# Side-chain replacements in a minibinder against a plant SUMO

The starting design is an 86-residue minibinder that lays one of its β-strands along a strand of its target, the small ubiquitin-related modifier (SUMO) from Mesangiospermae.

Target sequence: MSGIPNSEQEETKPSTDQLVHINLKVKDQNQNEVFFRIKRNTQLKKLMTAYCDRQSVDPNTIVFLFDGRRLKETQTPEELDMEDGDEIDAMLHQTGGSTI

Starting design: SLLYSEYIRVEVDIEPPEEVGDDNIYRAYVFVYYGDPDVAIYIPITVRVPKGTSRREVLRRIRRAAREVLRRRFGLENPRLYLIEQ

Predicted complex (target, then binder):
């Protein structure tokens, strides 16, 4: 069985027991990244709240996406089968034409 | 700010050094907790020192690097830091 390439395992993230915690990256539309360590059974509401507080944005203006699907506050990394190093996209919630 | 300083706990998790030539490279992670132990935002930092640099001086440089990123990215002027050496 071939192993995982070492160069792809050299990301700058904390060592963690992945049975309990995972590292996630939240990336906005400007490519700014915020890194989280979170328990796998923690509701993503806690991550979303921490993100919005850190970025000083109204939670109602942000949509969080994982694999193109909108995340719900009650979901957990475990039930979404998230893996260590996975990305979440933070997108401004917009209606067409309202910015003009 | 007073809310930030009362709710925020900052831990700096320091990995063992990696030797590179005549230097030691210390990788550390600045964990910021907003009153909930289940989730932290983290920022990686790196400190490169000559071999033979005292432990005290290494920790001083790590504290300085951590405070710089906390001020720049979180607006935290002088938070308490809890250093954890692995």
């Amino acid at each position: 069985m071939s192993g995982i390439p070492n160069s792809e395992q050299e990301e700058t993230k904390p060592s963690t027991d992945q049975l309990v915690h995972i590292n996630l990256k939240v990336k906005d539309q400007n490519q700014n990244e915020v890194f989280f360590r979170i328990k796998r059974n923690t509701q993503l509401k806690k991550l979303m709240t921490a993100y919005c507080d850190r970025q000083s944005v109204d939670p109602n203006t942000i949509v969080f996406l994982f694999d193109g699907r909108r995340l719900k506050e009650t979901q957990t990394p475990e039930e979404l089968d998230m893996e260590d190093g996975d990305e979440i996209d933070a997108m401004l919630h917009q209606t067409g034409g309202s910015t003009i | 700010s007073l809310l930030y300083s009362e709710y925020i706990r900052v831990e700096v998790d320091i990995e063992p050094p990696e030797e590179v030539g005549d230097d030691n490279i210390y990788r550390a992670y600045v964990f910021v907790y907003y009153g909930d132990p289940d989730v932290a935002i983290y920022i990686p930092i790196t400190v490169r020192v000559p071999k033979g640099t005292s432990r005290r001086e290494v920790l001083r440089r790590i504290r300085r690097a951590a405070r710089e990123v906390l001020r720049r990215r979180f607006g935290l002027e002088n938070p308490r830091l809890y250093l954890i050496e692995q």

The binder's fourth strand and the preceding loop make backbone hydrogen bonds from Asp38, Ala40 and Tyr42 to target Lys39, Arg37 and Phe35, respectively. Binder Val39 and Ile41 lie between that target strand and a helix, in a groove around target Phe36. Basic residues border the groove: binder Asp36 and Asp38 pair with target lysines, while binder Arg73 and Phe74 meet target Arg54.

All structures and changes in binding described here are computed, not measured. Each candidate carries replacements in the parent sequence, the best binder design up to that point.

## Candidate 1

Ser5Asp/Ile25Val leaves predicted affinity essentially unchanged, and the parent sequence stays. Neither position, one in a loop and one on the third strand, makes a lasting contact with the target before or after, which probably explains the tolerance.

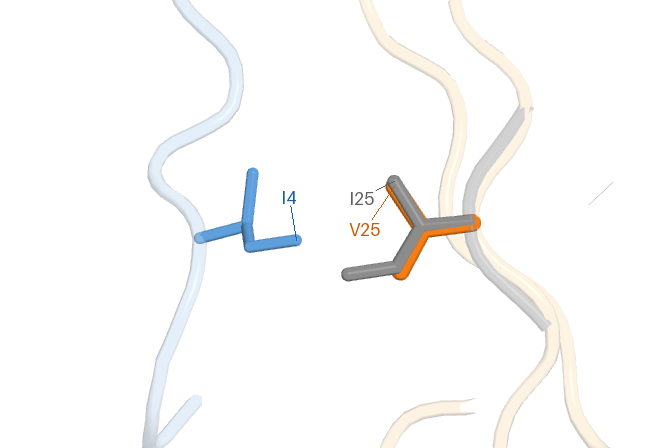
Ile25Val near target Ile4, with the old binder laid onto the new pose, the old side chain in gray, the new in orange and the target in blue. Only one of the repeated predictions is pictured each time, with dashes for its possible hydrogen bonds; the text counts only contacts that most of the models share.

## Candidate 2

Tyr42Glu/Arg73Lys is a much poorer predicted binder and cannot be placed reliably on the target. Binder Tyr42 rests against target Lys13, Pro14, Asn23, Phe35 and Phe36, packing that a charged glutamate is unlikely to reproduce. Binder Arg73 bonds to target Arg54 through its backbone, so lysine seems the milder change, although the two are not separated.

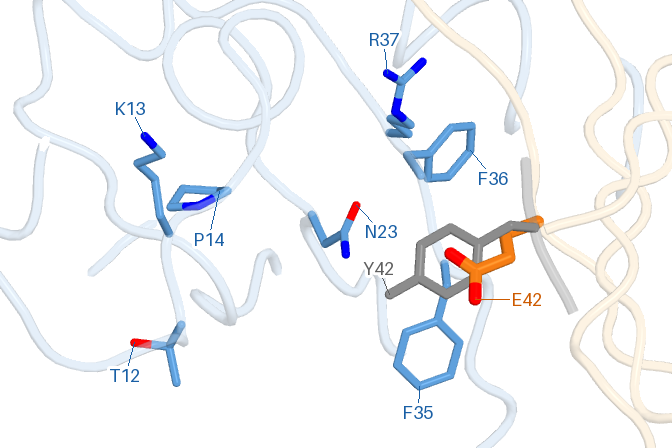
Tyr42Glu with target Lys13, Pro14, Asn23, Phe35 and Phe36.

## Candidate 3

With Asp38Ala/Ala40Val/Ile41Lys, predicted affinity decreases sharply, and no dependable complex emerges. Alanine cannot keep the salt bridges to target Lys39 and Lys46, and valine adds bulk to the paired strand. Lysine brings a positive charge to where isoleucine meets target Val34, Phe36 and Arg54. Any of these could contribute.

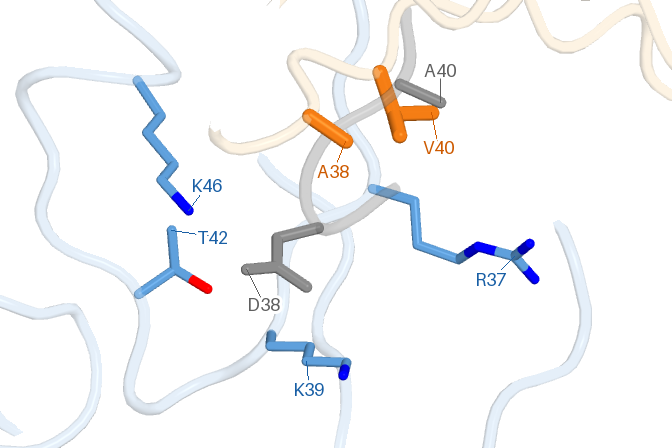
Asp38Ala/Ala40Val laid onto the earlier pose, with target Arg37, Lys39, Thr42 and Lys46.

## Candidate 4

Glu15Ile/Tyr29His gives a poorer predicted binder. On the third strand, histidine loses the tyrosine's packing against target Thr12, Lys13 and Pro14 and its hydrogen bond to the Lys13 backbone. Isoleucine drops a marginal loop contact with target Ser15. Other contacts shift, and a new salt bridge from binder Glu11 to target Arg37 apparently does not compensate.

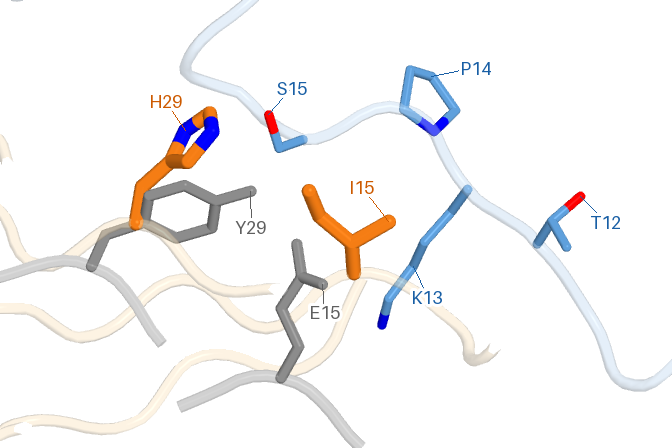
Glu15Ile/Tyr29His beside target Thr12, Lys13, Pro14 and Ser15.

## Candidate 5

Tyr29Ile/Asp38Tyr causes a large decrease in predicted affinity and leaves the binding mode uncertain. It removes the ring that lies against target Pro14 and puts a bulky, neutral side chain in place of the acid between target Lys39 and Lys46. Lost charge pairing is a plausible part of the cost.

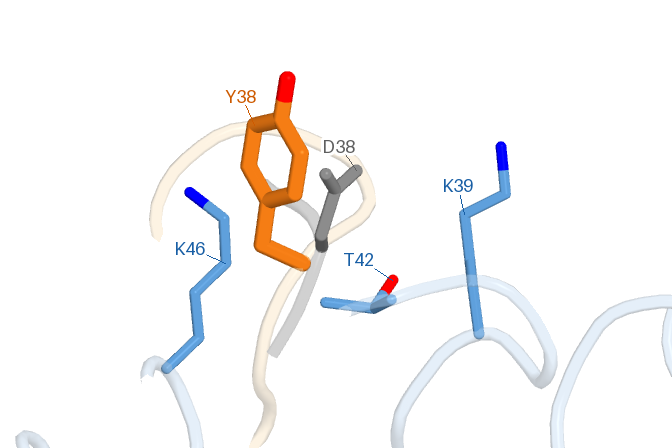
Asp38Tyr with target Lys39, Thr42 and Lys46.

## Candidate 6

Tyr4Phe/Phe31Val is a far poorer predicted binder, with no trustworthy arrangement of the chains. In the parent sequence, Tyr4 only grazes target Asp53, whereas Phe31 on the third strand packs against target Pro14 and Arg37. Shrinking that ring to valine is the likelier cause, though it is not tested alone.

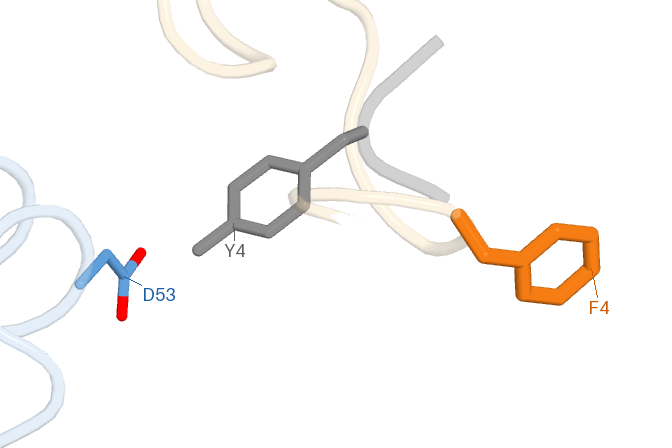
Tyr4Phe laid onto the earlier pose, near target Asp53.

## Candidate 7

For Tyr29Trp/Arg73Phe/Phe74Leu, predicted affinity decreases steeply. The replacements enlarge the ring beside target Lys13 and Pro14 and alter both helix residues that meet target Arg54. The resulting complex is too uncertain to show which change matters.

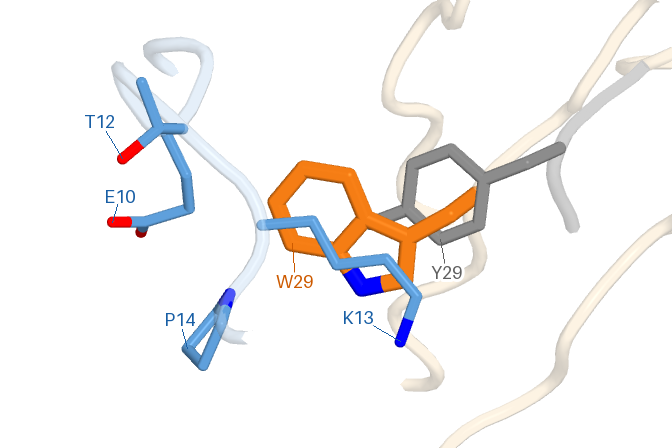
Tyr29Trp with target Glu10, Thr12, Lys13 and Pro14.

## Candidate 8

Tyr33Phe/Tyr42His yields a much poorer predicted binder whose position on the target is unresolved. Phenylalanine lacks the hydroxyl with which binder Tyr33 can bond to target Arg37. Histidine offers target Phe35 and Phe36 a smaller, more polar ring, so keeping both positions aromatic appears insufficient.

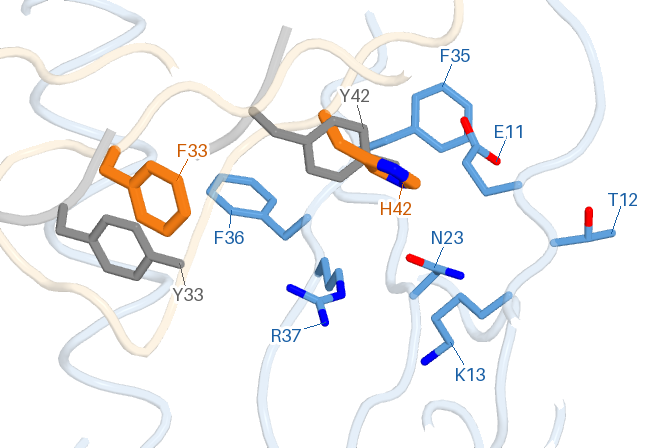
Tyr33Phe/Tyr42His with target Asn23, Phe35, Phe36 and Arg37.

## Candidate 9

Val39Leu/Ile43Val is a better predicted binder and becomes the parent sequence. Leucine touches the same target residues as valine (Phe36, Ile38, Lys46 and Leu47), and its greater reach may fill the groove more fully. Binder position 43 has no steady contact in either form. The gain comes despite the loss of contacts from binder Tyr33 to target Arg37 and from binder Tyr42 to target Lys13.

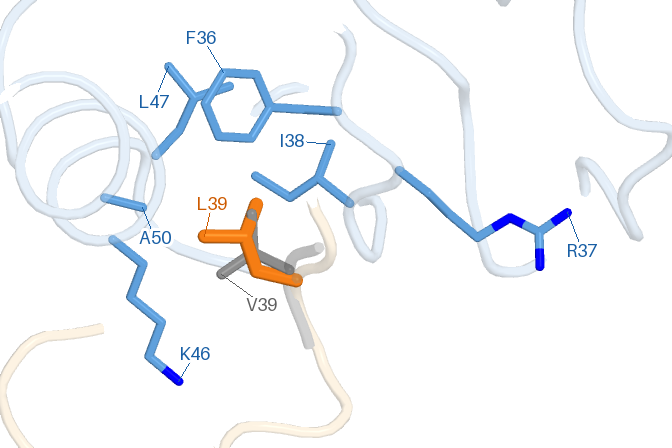
Val39Leu among target Phe36, Ile38, Lys46, Leu47 and Ala50.

## Candidate 10

Phe31Trp/Tyr42Glu greatly decreases predicted affinity, and the binder finds no well-defined placement. Tryptophan may crowd target Arg37, while glutamate again removes the ring covering target Asn23, Phe35 and Phe36. The parallel with candidate 2 points toward binder Tyr42, without isolating it.

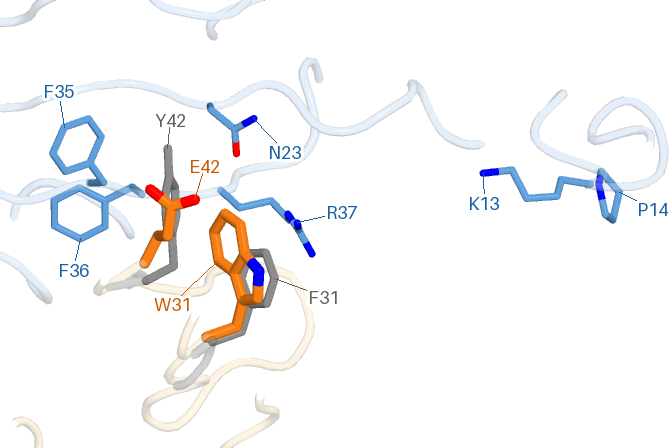
Phe31Trp/Tyr42Glu with target Asn23, Phe35, Phe36 and Arg37.

## Candidate 11

With Tyr29Lys/Tyr82His, predicted affinity increases, and both replacements are carried forward. In the parent sequence Tyr29 no longer holds the target steadily, so there may be little to lose. Lysine merely brushes target Asn23, and position 82 on the binder's fifth strand stays out of contact. Binder Pro44 gains packing against target Phe35 as binder Ile41 loses target Val34, but these shifts do not clearly explain the gain.

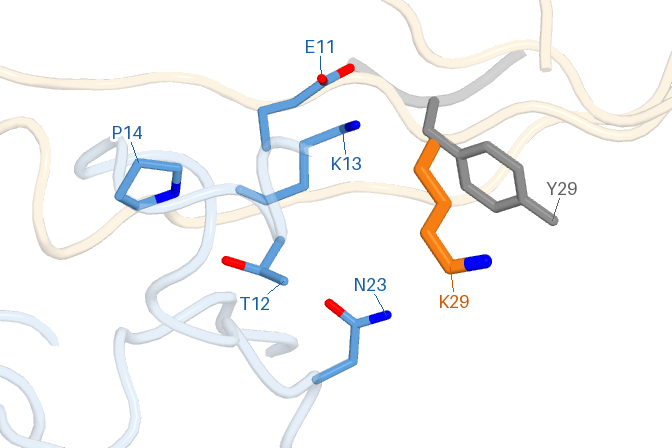
Tyr29Lys with target Thr12, Lys13, Pro14 and Asn23.

## Candidate 12

Lys29Thr/Arg73Tyr makes a much poorer predicted binder. Threonine has no lasting target contact, and tyrosine only skims target Arg54, without the backbone hydrogen bond that arginine makes. Binder Pro44 also leaves target Phe35, although binder Ile41 regains target Val34. The lost backbone bond suggests a shift in how the binder's helix sits.

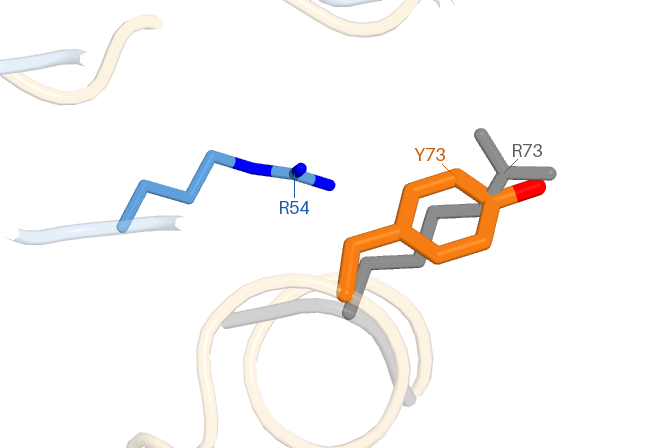
Arg73Tyr beside target Arg54.

## Candidate 13

After Asp38Val/Phe74Leu, predicted affinity decreases strongly. Valine keeps the backbone bond to target Lys39 and packs against its neighbours, but cannot form the salt bridges to target Lys39 and Lys46. Leucine hardly reaches target Arg54, whose charged group could favor an aromatic partner. Either loss may account for the result.

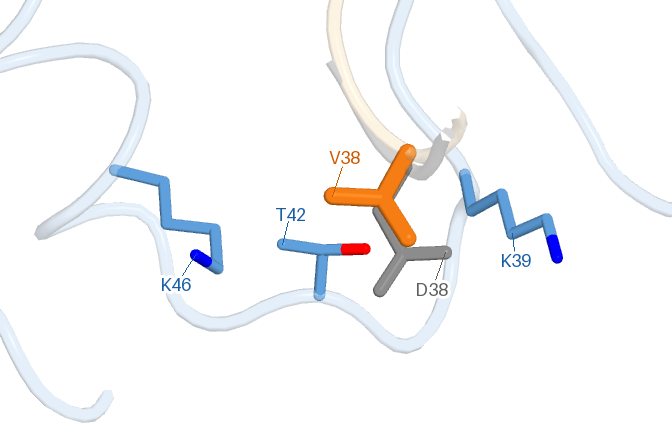
Asp38Val with target Lys39, Thr42 and Lys46.

## Candidate 14

Tyr33Arg/Leu39Phe/Ile41Val is a comparable predicted binder and is not adopted. Phenylalanine extends the groove contacts to target Ala50, and valine still meets target Phe36 and Arg54. Arginine, however, sits near the like charge of target Arg37. Binder Asp38 gains a hydrogen bond to target His21 but loses its backbone bond to target Lys39 and its salt bridge to target Lys46. Gains and losses may cancel.

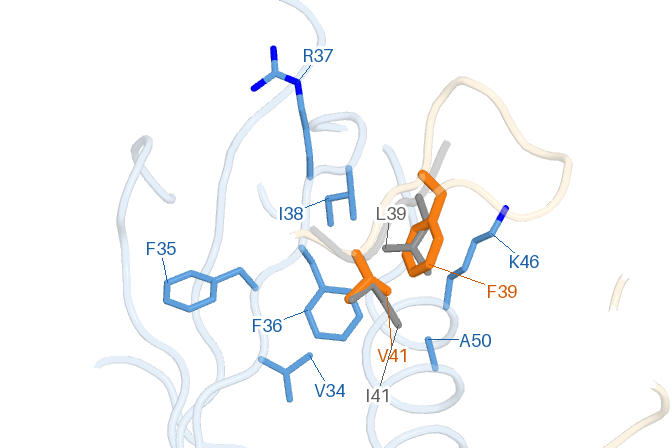
Leu39Phe/Ile41Val with target Val34, Phe36, Ile38, Lys46 and Ala50.

## Candidate 15

Phe31His/Asp38Thr/Ile41Lys is a far poorer predicted binder, lacking a reliable bound structure. The ring against target Arg37 becomes more polar, the acid facing the target lysines disappears, and a positive charge replaces the isoleucine beside target Phe36 and Arg54. As in candidate 3, the chemistry seems ill suited to a hydrophobic groove with a basic rim.

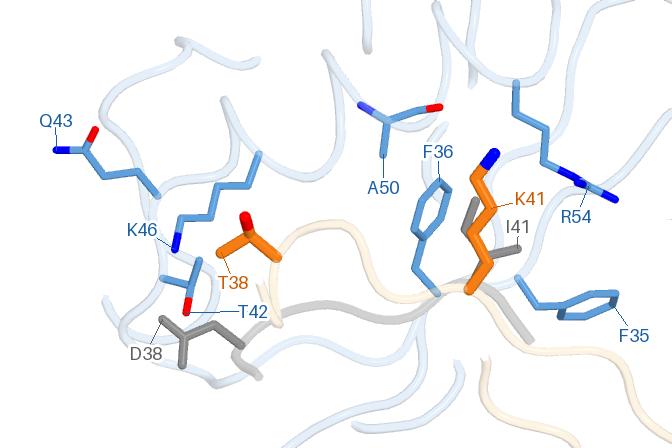
Asp38Thr/Ile41Lys laid onto the earlier pose, with target Phe36, Thr42, Lys46 and Arg54.

## Candidate 16

Leu2Ala/Phe31Ile decreases predicted affinity. Binder position 2 makes no steady contact, isoleucine still packs against target Arg37, and the backbone of binder Pro37 gains a hydrogen bond to target His21. The contacts do not explain the decrease, though a flat ring may suit arginine better than a branched chain does.

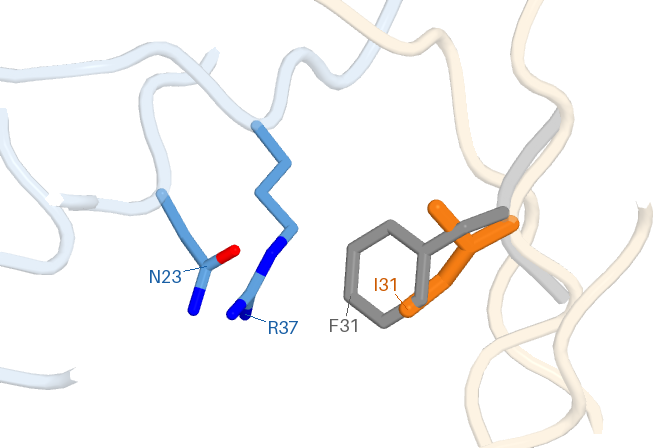
Phe31Ile with target Asn23 and Arg37.

## Candidate 17

Asp13Glu/Arg73Asp/Asn78Gly increases predicted affinity and becomes the parent sequence. On the first strand, the longer glutamate forms a salt bridge with target Arg37, which aspartate scarcely reaches. Binder Asp73 keeps the backbone bond to target Arg54 while exchanging a like charge for an opposite one, and binder Gly78 lies in a loop without steady contact. Improved charge matching is a reasonable inference for the set.

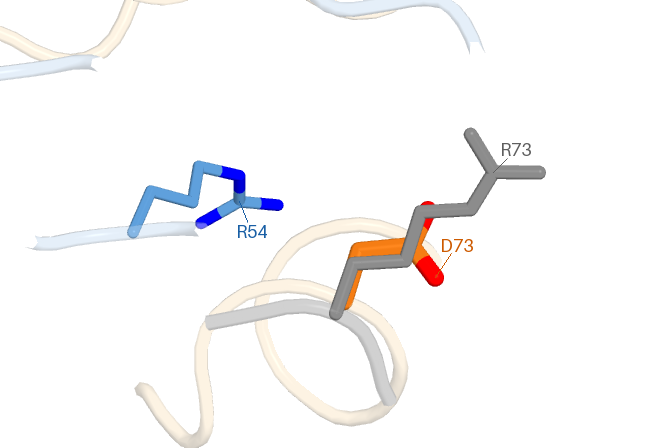
Arg73Asp beside target Arg54.

## Candidate 18

Phe31Tyr/Glu85Val is a poorer predicted binder. Tyrosine keeps the packing against target Arg37 and adds a hydrogen bond to target Asn23, but binder Glu13 loses its salt bridge to that arginine. Binder position 85 has no steady target contact, so any effect of valine is presumably indirect, through the fold or overall charge.

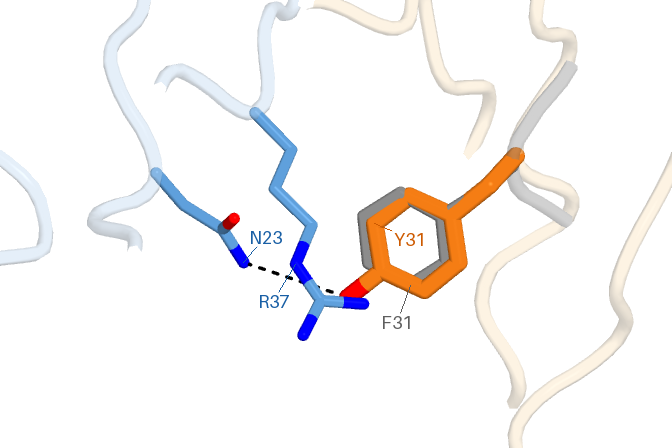
Phe31Tyr with target Asn23 and Arg37.

## Candidate 19

Leu3Phe/Phe31Tyr/Tyr34Arg gives a better predicted binder, and all three replacements are kept. Binder Tyr31 again bonds to target Asn23 and lies against target Arg37, while binder positions 3 and 34 make no lasting contact. Since candidate 18 shares Phe31Tyr, the accompanying replacements must separate the outcomes, in a way their contacts do not reveal.

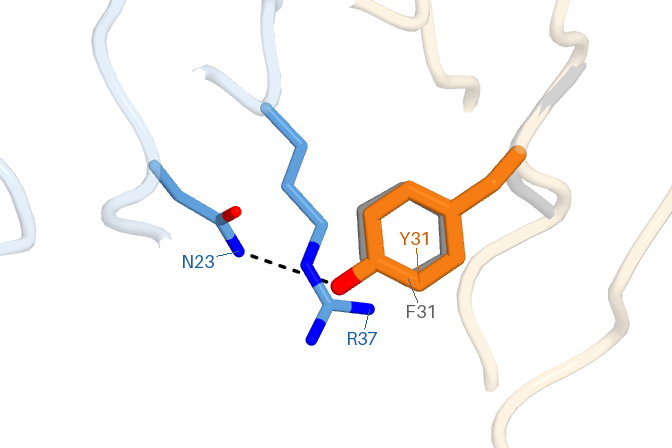
Phe31Tyr beside target Asn23 and Arg37.

## The resulting design

Candidate 19 is the best overall and a much better predicted binder than the starting design, with a confidently modelled interface. It accumulates the replacements of candidates 9, 11, 17 and 19.

Final sequence: SLFYSEYIRVEVEIEPPEEVGDDNIYRAKVYVYRGDPDLAIYVPITVRVPKGTSRREVLRRIRRAAREVLRRDFGLEGPRLHLIEQ

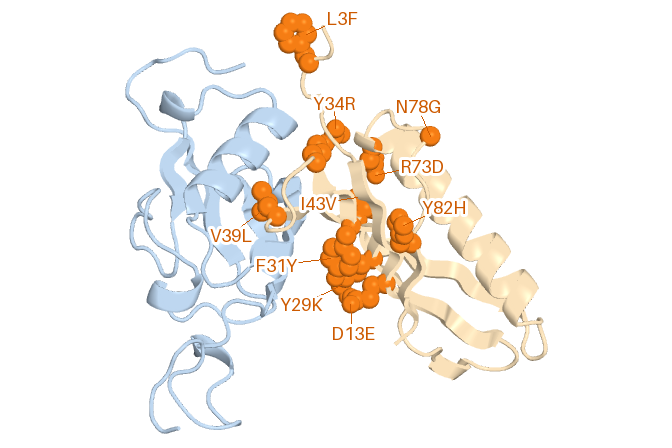
The whole final complex, with the target in pale blue, the binder in pale orange and side chains that differ from the start as orange spheres.

## What the target wants from a binder

The predictions favor backbone pairing from binder positions 38, 40 and 42 to the target strand, with hydrophobic side chains at 39 and 41 in the groove around target Phe36. Leucine and isoleucine serve there, and phenylalanine and valine are tolerated in one combination. Aromatic residues flank this core: binder Tyr42 against target Phe35, phenylalanine or tyrosine at binder position 31 against target Arg37, and binder Phe74 against target Arg54.

Around the basic rim, the predictions favor acids. Binder Asp36 and Asp38 pair with target Lys46, and Asp38 also with target Lys39. Binder Asp73 preserves the backbone bond to target Arg54. Binder Glu13 can reach target Arg37, although that bridge is not a steady feature of the final complex.

The changes to avoid are removing the acid at binder position 38, placing lysine at 41, exchanging Tyr42 for glutamate or histidine, and using aliphatic residues at 31 or 74 or aromatic ones at 73. Each appears only alongside other replacements, so these cautions rest on recurring decreases in predicted affinity across combinations.